The target is a recombinase from Acidithiobacillus, possibly one domain of the full protein: MLPESAPEVPSPVVNTPARRRAAAEADRKHLTPLEVDRLLQAAKENPRTGIRDRCLIFLMFRHGLRVTEACAMRLDQVDLDSRILHVERLKGGLSTTQPLRAEELRMLKSWLQERSRWLRQWDRGKSRSGTVSLDRQALFLSTRGAALSRKTFWALLRRYGEEAGLSLPPHPHMLRHACGFALADQGADTRLIQDYLGHRNIQHTVRYTATNAQRFEKLWR
The starting binder is a 92-residue minibinder: MSVYIWPRLKDEDGNKAIIWMQLDENGNLRAEVYSDNEELKKRLEKNAQELADDIQSYIESPLFQIFAEDVIDEFAFQKDLKVKIEKIEIKN

This is the structural model for those sequences.
């Protein structure tokens, strides 16, 4: 069993200045907003799940969600009347409330309408699928009525990347990273971006105003 | 500049490992795996350098710590390594 402090941490050995490969010359590992839009268009072409998948991809991009956070999201985290998303971060992250804007609201309303149609069909046909209990609290449902799994979404996202012709195969974390990069490109304050993405600072200065949606009202341009 | 990243991992049987990543003399992030369980070590070694390569492009970002942690968190799931990340330590 490894001791907590073992193995010994090697000293850095960068003593000779070598030409450093710049991040821009290395393989880019985040999606641009244009590439996210291409994923949304590819998802839209899916006649079975496109309304769900488009909404999910857009929320992950706009709110910097991890796939586990998005798949665990409940209906009560969405407040359409107040235009607020309650973002719960796992593993000690900084949970926040964040504003929902017009495009997010349109996609959420469209998905919730479709979701209600799925639930009504399941209720009428429950004997056909008798192995699946419906997860009525989950925001994103599988076609079998359970909460959408991370594995299933990962497979869908890869397929959408191929259909969209992306040279960079998308992984779910790339949507969250695209959020951070896009906000930084718009000139948003780095500390504000970190809090929005749910990164808990070691300083432990957490106040109601730091997590309130009002703080993020002008984050997106 | 020096950058060190080492997630601490535990498999389903309780065996532990570290994926140690640091910049080499050419400025590339290089990975080494440490574990006293040889099967776990070999399983992680197959993918450890790919992990380091994925993290490499974020090193100069002011959001580096967030992005590196996200890549590491998804690494085990994406590769079906059957490990849990106990802790991610980053020093720069």
């Amino acid at each position: 069993m490894l001791p907590e402090s073992a193995p010994e941490v090697p000293s850095p050995v960068v003593n000779t200045p070598a030409r450093r490969r710049a991040a821009a010359e290395a393989d880019r590992k985040h999606l641009t907003p244009l590439e996210v839009d291409r994923l949304l268009q590819a998802a839209k072409e899916n006649p079975r799940t496109g309304i769900r998948d488009r909404c999910l991809i857009f929320l992950m991009f706009r709110h910097g969600l991890r796939v586990t956070e998005a798949c665990a999201m409940r209906l009560d985290q969405v407040d359409l009347d107040s235009r607020i998303l309650h973002v719960e971060r796992l593993k000690g992250g900084l949970s926040t409330t964040q504003p929902l804007r017009a495009e997010e609201l349109r996609m959420l309303k469209s998905w919730l309408q479709e979701r209600s149609r799925w639930l009504r069909q399941w209720d009428r046909g429950k004997s056909r699928s008798g192995t699946v209990s419906l997860d009525r609290q989950a925001l994103f449902l599988s076609t079998r009525g359970a909460a959408l799994s991370r594995k299933t979404f990962w497979a869908l996202l890869r397929r959408y990347g191929e259909e969209a012709g992306l040279s960079l195969p998308p992984h779910p974390h790339m949507l969250r990273h695209a959020c951070g990069f896009a906000l930084a490109d718009q000139g948003a304050d780095t500390r504000l971006i970190q809090d929005y993405l749910g990164h808990r600072n070691i300083q432990h200065t957490v106040r109601y105003t730091a997590t309130n949606a009002q703080r993020f009202e002008k984050l997106w341009r | 500049m020096s950058v060190y990243i080492w997630p601490r991992l535990k498999d389903e049987d309780g065996n532990k490992a570290i994926i140690w990543m640091q910049l080499d003399e050419n400025g590339n992030l290089r990975a080494e795996v440490y574990s006293d369980n040889e099967e776990l070590k070999k399983r992680l070694e197959k993918n450890a350098q790919e992990l380091a390569d994925d993290i490499q492009s974020y090193i100069e970002s002011p959001l580096f710590q967030i992005f590196a942690e996200d890549v590491i968190d998804e690494f085990a799931f994406q590769k079906d390594l059957k490990v849990k990340i106990e802790k991610i330590e980053i020093k720069n």

The binder sits on two parts of the target. Its strands lie along the target's N-terminal arm, roughly Met1 to Pro12, which is rich in prolines and small hydrophobic residues. Its two helices cover a helical surface that mixes greasy residues (Phe181, Ile193, Leu197) with polar and charged ones (Lys29, Arg66, Arg150, His173, Arg176, His177). In the starting model, binder Leu63, Ile66 and Phe67 fill the greasy part, while Asp54, Tyr58, Asp70 and Glu74 face the polar part.

Nothing here is measured: the structures are models, and the effects on binding are predictions from scoring those modelled interfaces. Each mutant is compared with the baseline, the best design so far, which at first is the starting binder.

Consider Tyr4Lys + Tyr58Phe. On the first strand, Tyr4 packs against target Pro12. On the first helix, Tyr58 covers target Lys29, His177 and Phe181 and hydrogen-bonds to the backbone of Lys29 and to His177. Relative to the baseline, the predicted affinity of this binder for the target is neither raised nor lowered. Lys4 makes no lasting contact and Phe58 keeps only His177, while the binder shifts and its Pro62 gains target Thr190. That new contact may offset some of the loss. The baseline stays.

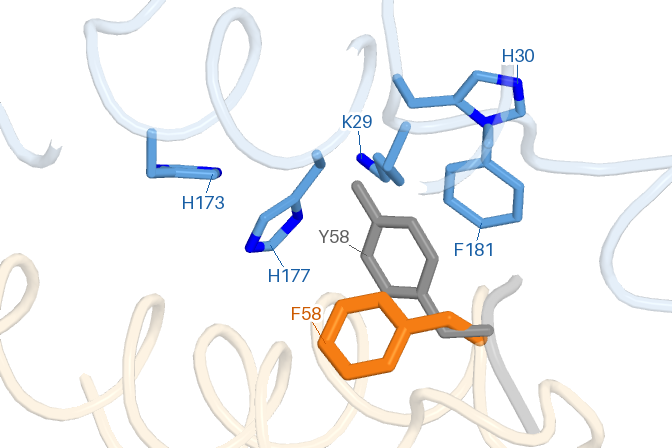
Tyr58Phe beside target Lys29, His30, His173, His177 and Phe181, with the old side chain gray, the new one orange and the target's residues blue. Here and below, any dashes link polar atoms that lie close in one sampled model; only those that persist from model to model count as bonds in the text.

The next mutant pairs Leu63Ile + Phe77Ser. Leu63, in the loop between the helices, packs on target Gly180 and Ile193; Phe77, late in the second helix, packs on target Arg150, Lys151 and Trp154. Mutant Leu63Ile + Phe77Ser -> predicted affinity loss. Ile63 keeps both of its neighbors, but Ser77 reaches nothing. The small, polar serine probably gives up useful packing, though the pair is not tested separately. The baseline is unchanged.

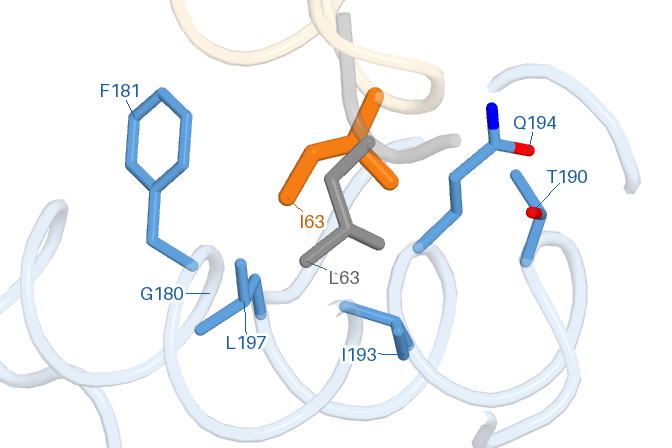
Leu63Ile in the loop, near target Gly180, Phe181, Thr190, Ile193, Gln194 and Leu197.

Phe77Leu now comes alone, replacing the same aromatic contact with target Arg150, Lys151 and Trp154 by a smaller greasy side chain. Predicted affinity for the Phe77Leu mutant stays the same. Leu77 only grazes target Thr68 and Arg150, so the ring's broader contact seems to be worth little in this setting. Phe77 remains in the baseline.

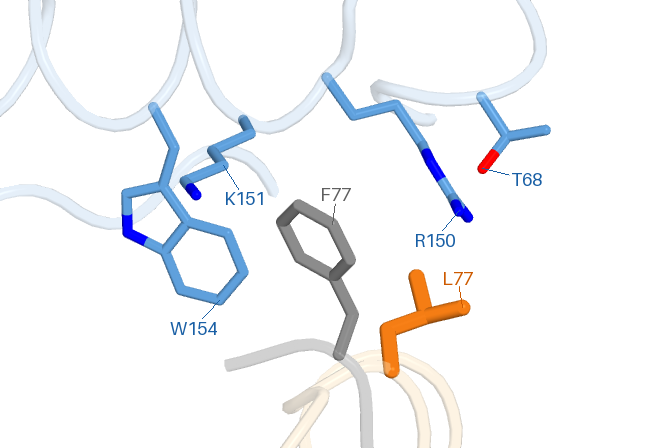
Phe77Leu on the second helix, near target Thr68, Arg150, Lys151 and Trp154.

Ile66Trp changes the second helix where Ile66 packs among target Gln194, Leu197 and His199. So, the Ile66Trp mutant versus the baseline: the mutant is predicted to bind much more weakly. The model no longer places the binder reliably, so no new contacts can be read. Tryptophan is much larger than isoleucine and may simply not fit. Ile66 stays.

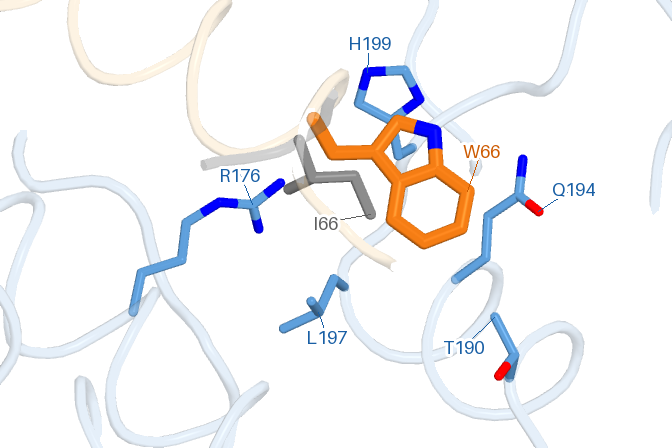
Ile66Trp with target Arg176, Thr190, Gln194, Leu197 and His199.

Tyr58Gln returns to the residue that touches target Lys29, His177 and Phe181 and hydrogen-bonds to the first two. Following Tyr58Gln, this binder is predicted to bind the target more weakly. Gln58 keeps only Phe181. Glutamine is polar but has no ring, which suggests that the aromatic surface matters here; phenylalanine, tried earlier alongside Tyr4Lys, came without a predicted loss. The baseline keeps Tyr58.

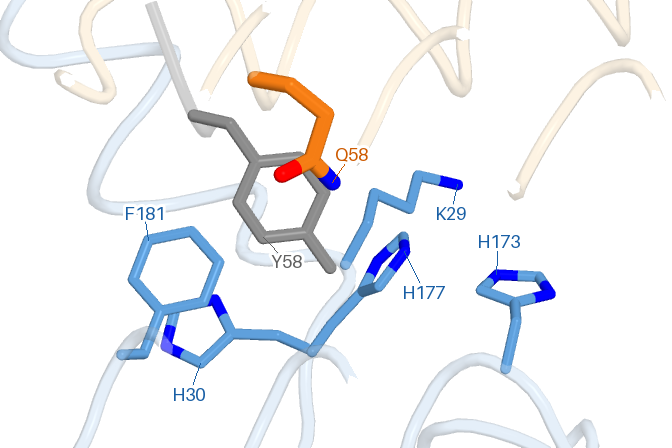
Tyr58Gln on the first helix, with target Lys29, His30, His173, His177 and Phe181.

Leu63Gly + Gln78Ile touches the loop and the second helix together. Leu63 packs on target Gly180 and Ile193, and Gln78 on target Trp154. The Leu63Gly + Gln78Ile mutant is thought to leave this binder far less able to bind the target. The binder's placement becomes unreliable, so its contacts cannot be compared. Glycine removes the whole greasy side chain at 63, a plausible cause, but Gln78Ile may contribute. Neither mutation is kept.

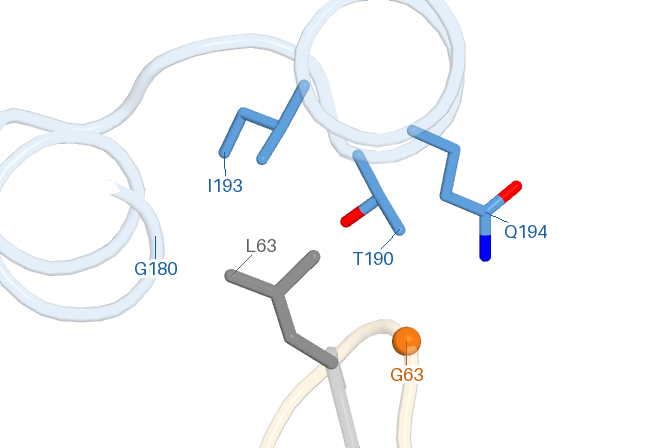
Leu63Gly in the loop facing target Gly180, Thr190, Ile193 and Gln194.

Consider Ile66Phe + Gln78Glu. Ile66 again starts from target Gln194, Leu197 and His199, and Gln78 from Trp154. Relative to the baseline, the predicted affinity of this binder for the target is lowered. Phe66 retains only His199, Glu78 still packs on Trp154, and binder Tyr34 loses target Pro7. The bulkier ring probably suits the site at 66 less well than isoleucine, although the pair leaves the blame shared. The baseline stands.

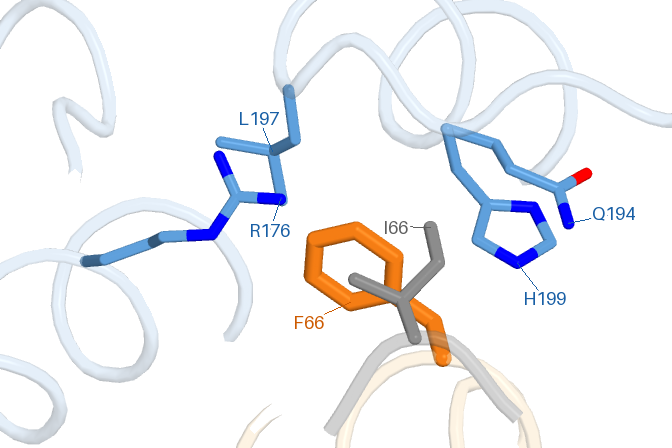
Ile66Phe on the second helix, with target Arg176, Gln194, Leu197 and His199.

Ile18Phe + Gln22Glu falls on the second strand, at the edge of the N-terminal arm. Ile18 lies just within reach of target Leu2 and Pro7, Gln22 of target Pro10 and Pro12. Mutant Ile18Phe + Gln22Glu -> predicted affinity parity. Neither new side chain holds a contact; the binder shifts and Pro62 gains Thr190. Since the original contacts were marginal, losing them probably costs little. The mutations are not carried forward.

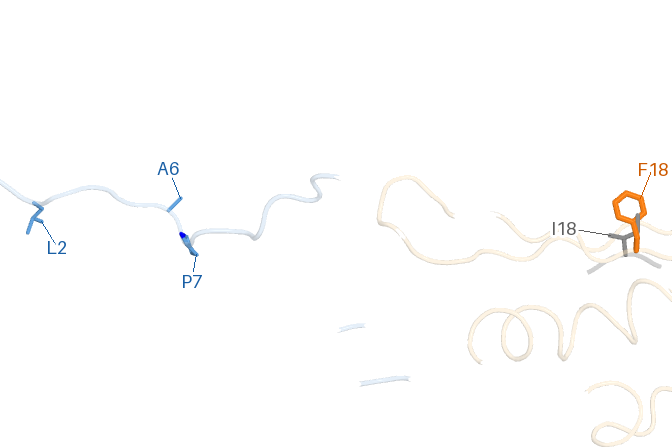
Ile18Phe on the second strand, near target Leu2, Ala6 and Pro7.

Asp54Glu + Glu60Gly changes the first helix and the loop after it. Asp54 forms a salt bridge with target Lys29; Glu60 touches nothing on the target. Predicted affinity for the Asp54Glu + Glu60Gly mutant goes up. Glu54 packs on Lys29 and adds a hydrogen bond to target His173, which its longer side chain may make easier to reach. Binder Pro62 gains Thr190 and a backbone hydrogen bond to Gln194, and Asp80 pairs with Lys151. The two mutations' shares cannot be separated. Both enter the new baseline.

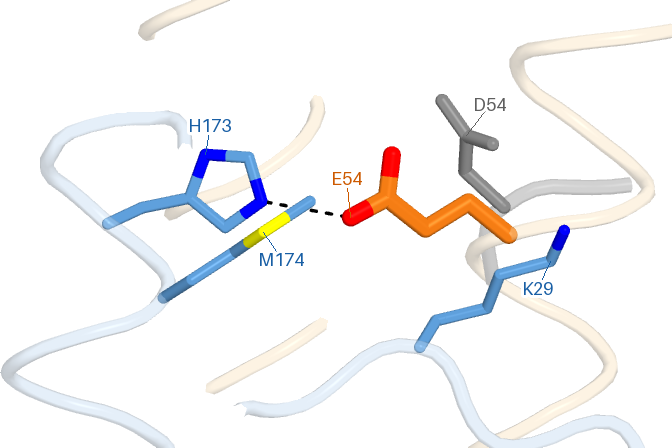
Asp54Glu on the first helix, with target Lys29, His173 and Met174.

Phe77Leu is tried again on this baseline, where Phe77 packs on target Arg150 and Lys151 but no longer on Trp154. So, the Phe77Leu mutant versus the baseline: the mutant is predicted to bind tighter. Leu77 packs on Arg150 and its backbone hydrogen-bonds to that residue. Glu74 now packs on Trp154, and Asp80 forms a salt bridge with Arg150; contacts of Trp6 with target Ala6 and of Ile18 with Pro3 are lost. The smaller side chain may leave more room for these neighbors. Leu77 joins the baseline.

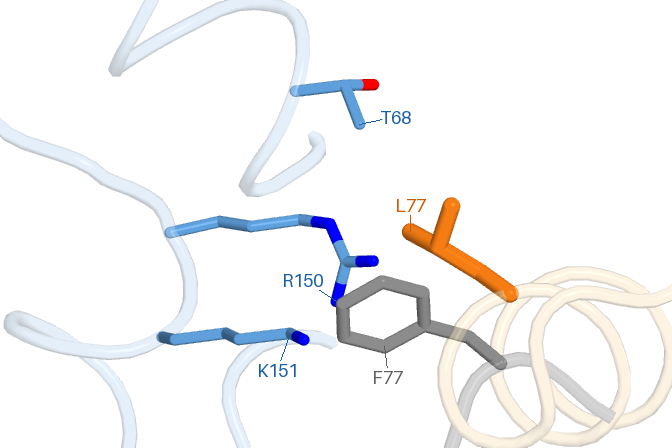
Phe77Leu in the updated binder, with target Thr68, Arg150 and Lys151.

Ile90Leu lies on the fourth strand, where Ile90 makes no target contact. Following Ile90Leu, this binder is predicted to bind the target more weakly. Leu90 touches nothing either, but the binder shifts and loses Leu77's backbone hydrogen bond to Arg150, Gln78's packing on Trp154 and Asp80's salt bridge with Arg150. The effect is therefore probably indirect, through the binder's own shape. Ile90 stays.

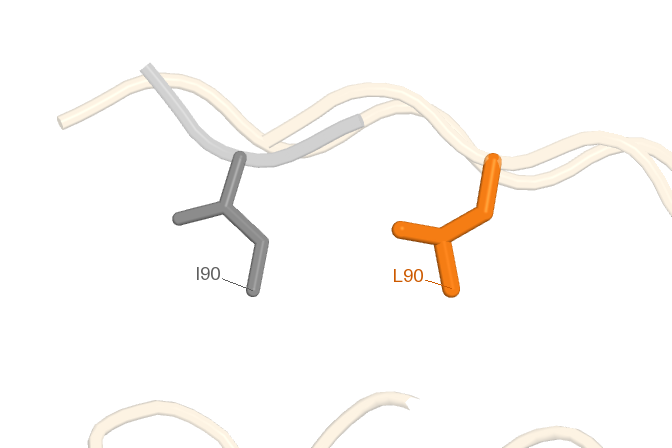
Ile90Leu, with the old binder laid onto the new pose and no target residue close enough to be drawn.

Met1Val changes the binder's first residue, which has no target contact. The Met1Val mutant is thought to leave this binder less able to bind the target. Val1 comes just within reach of target Asn15, and Tyr4 gains Val9, but Pro62 loses Thr190, Leu77 its backbone hydrogen bond and Gln78 its packing on Trp154. Those losses fit the prediction, though how residue 1 causes them is unclear. Met1 is retained.

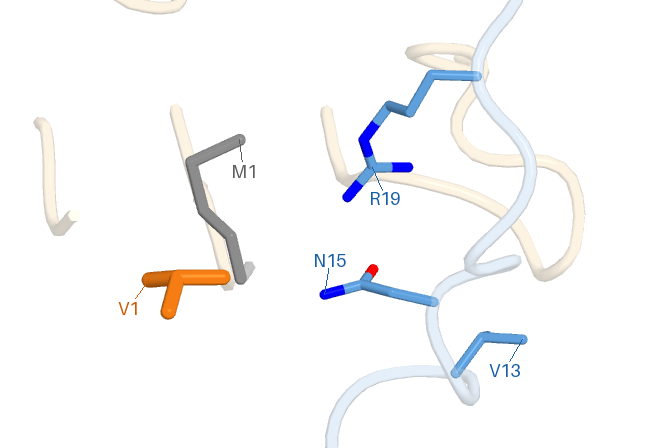
Met1Val at the start of the binder, near target Val13, Asn15 and Arg19.

Consider Ile59Tyr + Asp70Ala. Ile59 barely reaches target Arg20, whereas Asp70, on the second helix, forms salt bridges with target Arg66 and Arg176 and hydrogen-bonds to His177. Relative to the baseline, the predicted affinity of this binder for the target is sharply lowered. The modelled placement is too uncertain to give new contacts. Alanine has no charge to offer the two arginines, a likely reason, but Ile59Tyr is not excluded. The baseline keeps both original residues.

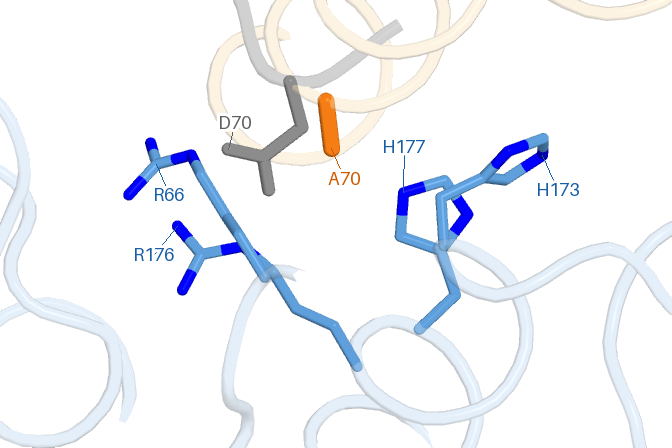
Asp70Ala on the second helix, facing target Arg66, His173, Arg176 and His177.

Lys10Glu reverses a charge on the first strand, at a residue that touches nothing on the target. Mutant Lys10Glu -> predicted affinity parity. Glu10 makes no contact either; Leu77's backbone hydrogen bond to Arg150 disappears, so that bond alone does not seem decisive. Lys10 stays.

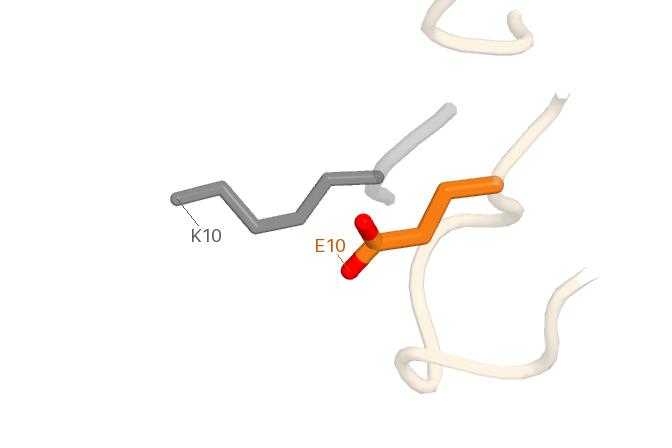
Lys10Glu on the first strand, with no target residue close enough to be drawn.

Pro7Ala + Tyr34Leu affects the first and third strands. In the current baseline neither binder residue touches the target, Tyr34 having lost its original contact with target Pro7. Predicted affinity for the Pro7Ala + Tyr34Leu mutant goes up by a large margin. Ala7 still touches nothing and Leu34 only skims target Leu2, but the binder shifts: Tyr4 gains Val9, and Trp6 gains Pro3 and Ala6. The smaller side chains may let the strands settle closer to the arm. The pair is not separated, and both mutations are carried forward.

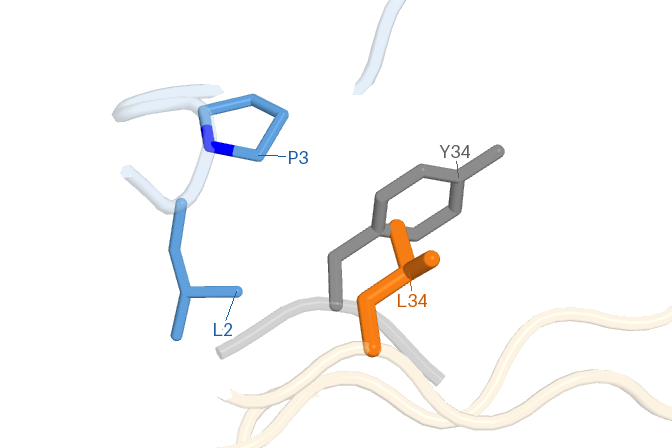
Tyr34Leu on the third strand, near target Leu2 and Pro3.

This is the best design overall, predicted to bind far better than the starting binder. It carries Pro7Ala, Tyr34Leu, Asp54Glu, Glu60Gly and Phe77Leu: MSVYIWARLKDEDGNKAIIWMQLDENGNLRAEVLSDNEELKKRLEKNAQELADEIQSYIGSPLFQIFAEDVIDEFALQKDLKVKIEKIEIKN

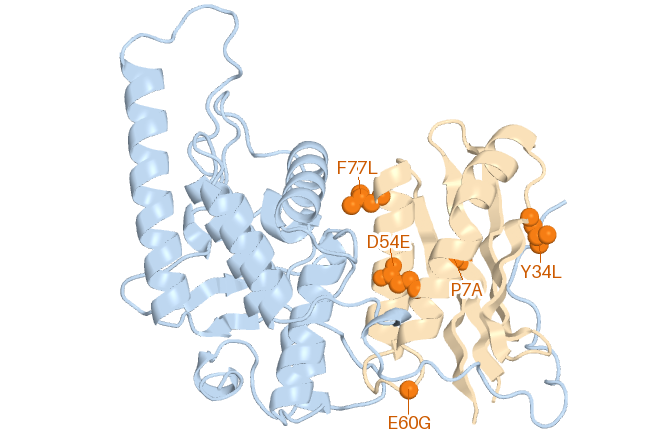
The whole final complex, with the target pale blue, the binder pale orange and the side chains that differ from the start shown as orange spheres.

For this target, the predictions favor a compact greasy center flanked by well-placed charge. Position 66 wants isoleucine: tryptophan fares far worse, and phenylalanine worse in a paired mutant. Position 63 probably wants leucine, since glycine appears in a failing pair; isoleucine keeps the contacts, but its own effect is unresolved. Position 58 favors an aromatic ring over glutamine.

Near Lys29 and His173, glutamate at 54 looks promising, with the credit shared with Glu60Gly. Near Arg66 and Arg176, an acid at 70 is best kept, though its removal was tested only alongside Ile59Tyr. At 77, leucine is neutral in one setting and helpful in another, so its value depends on the surrounding interface; serine there is a doubtful choice.

Against the N-terminal arm, Tyr4 and Trp6 supply broad packing on prolines and small residues in the final model, and small side chains at 7 and 34 go with that arrangement. Residues that never touch the target still deserve care: position 10 tolerates a charge reversal, but even the mild change at 90 is predicted to weaken binding.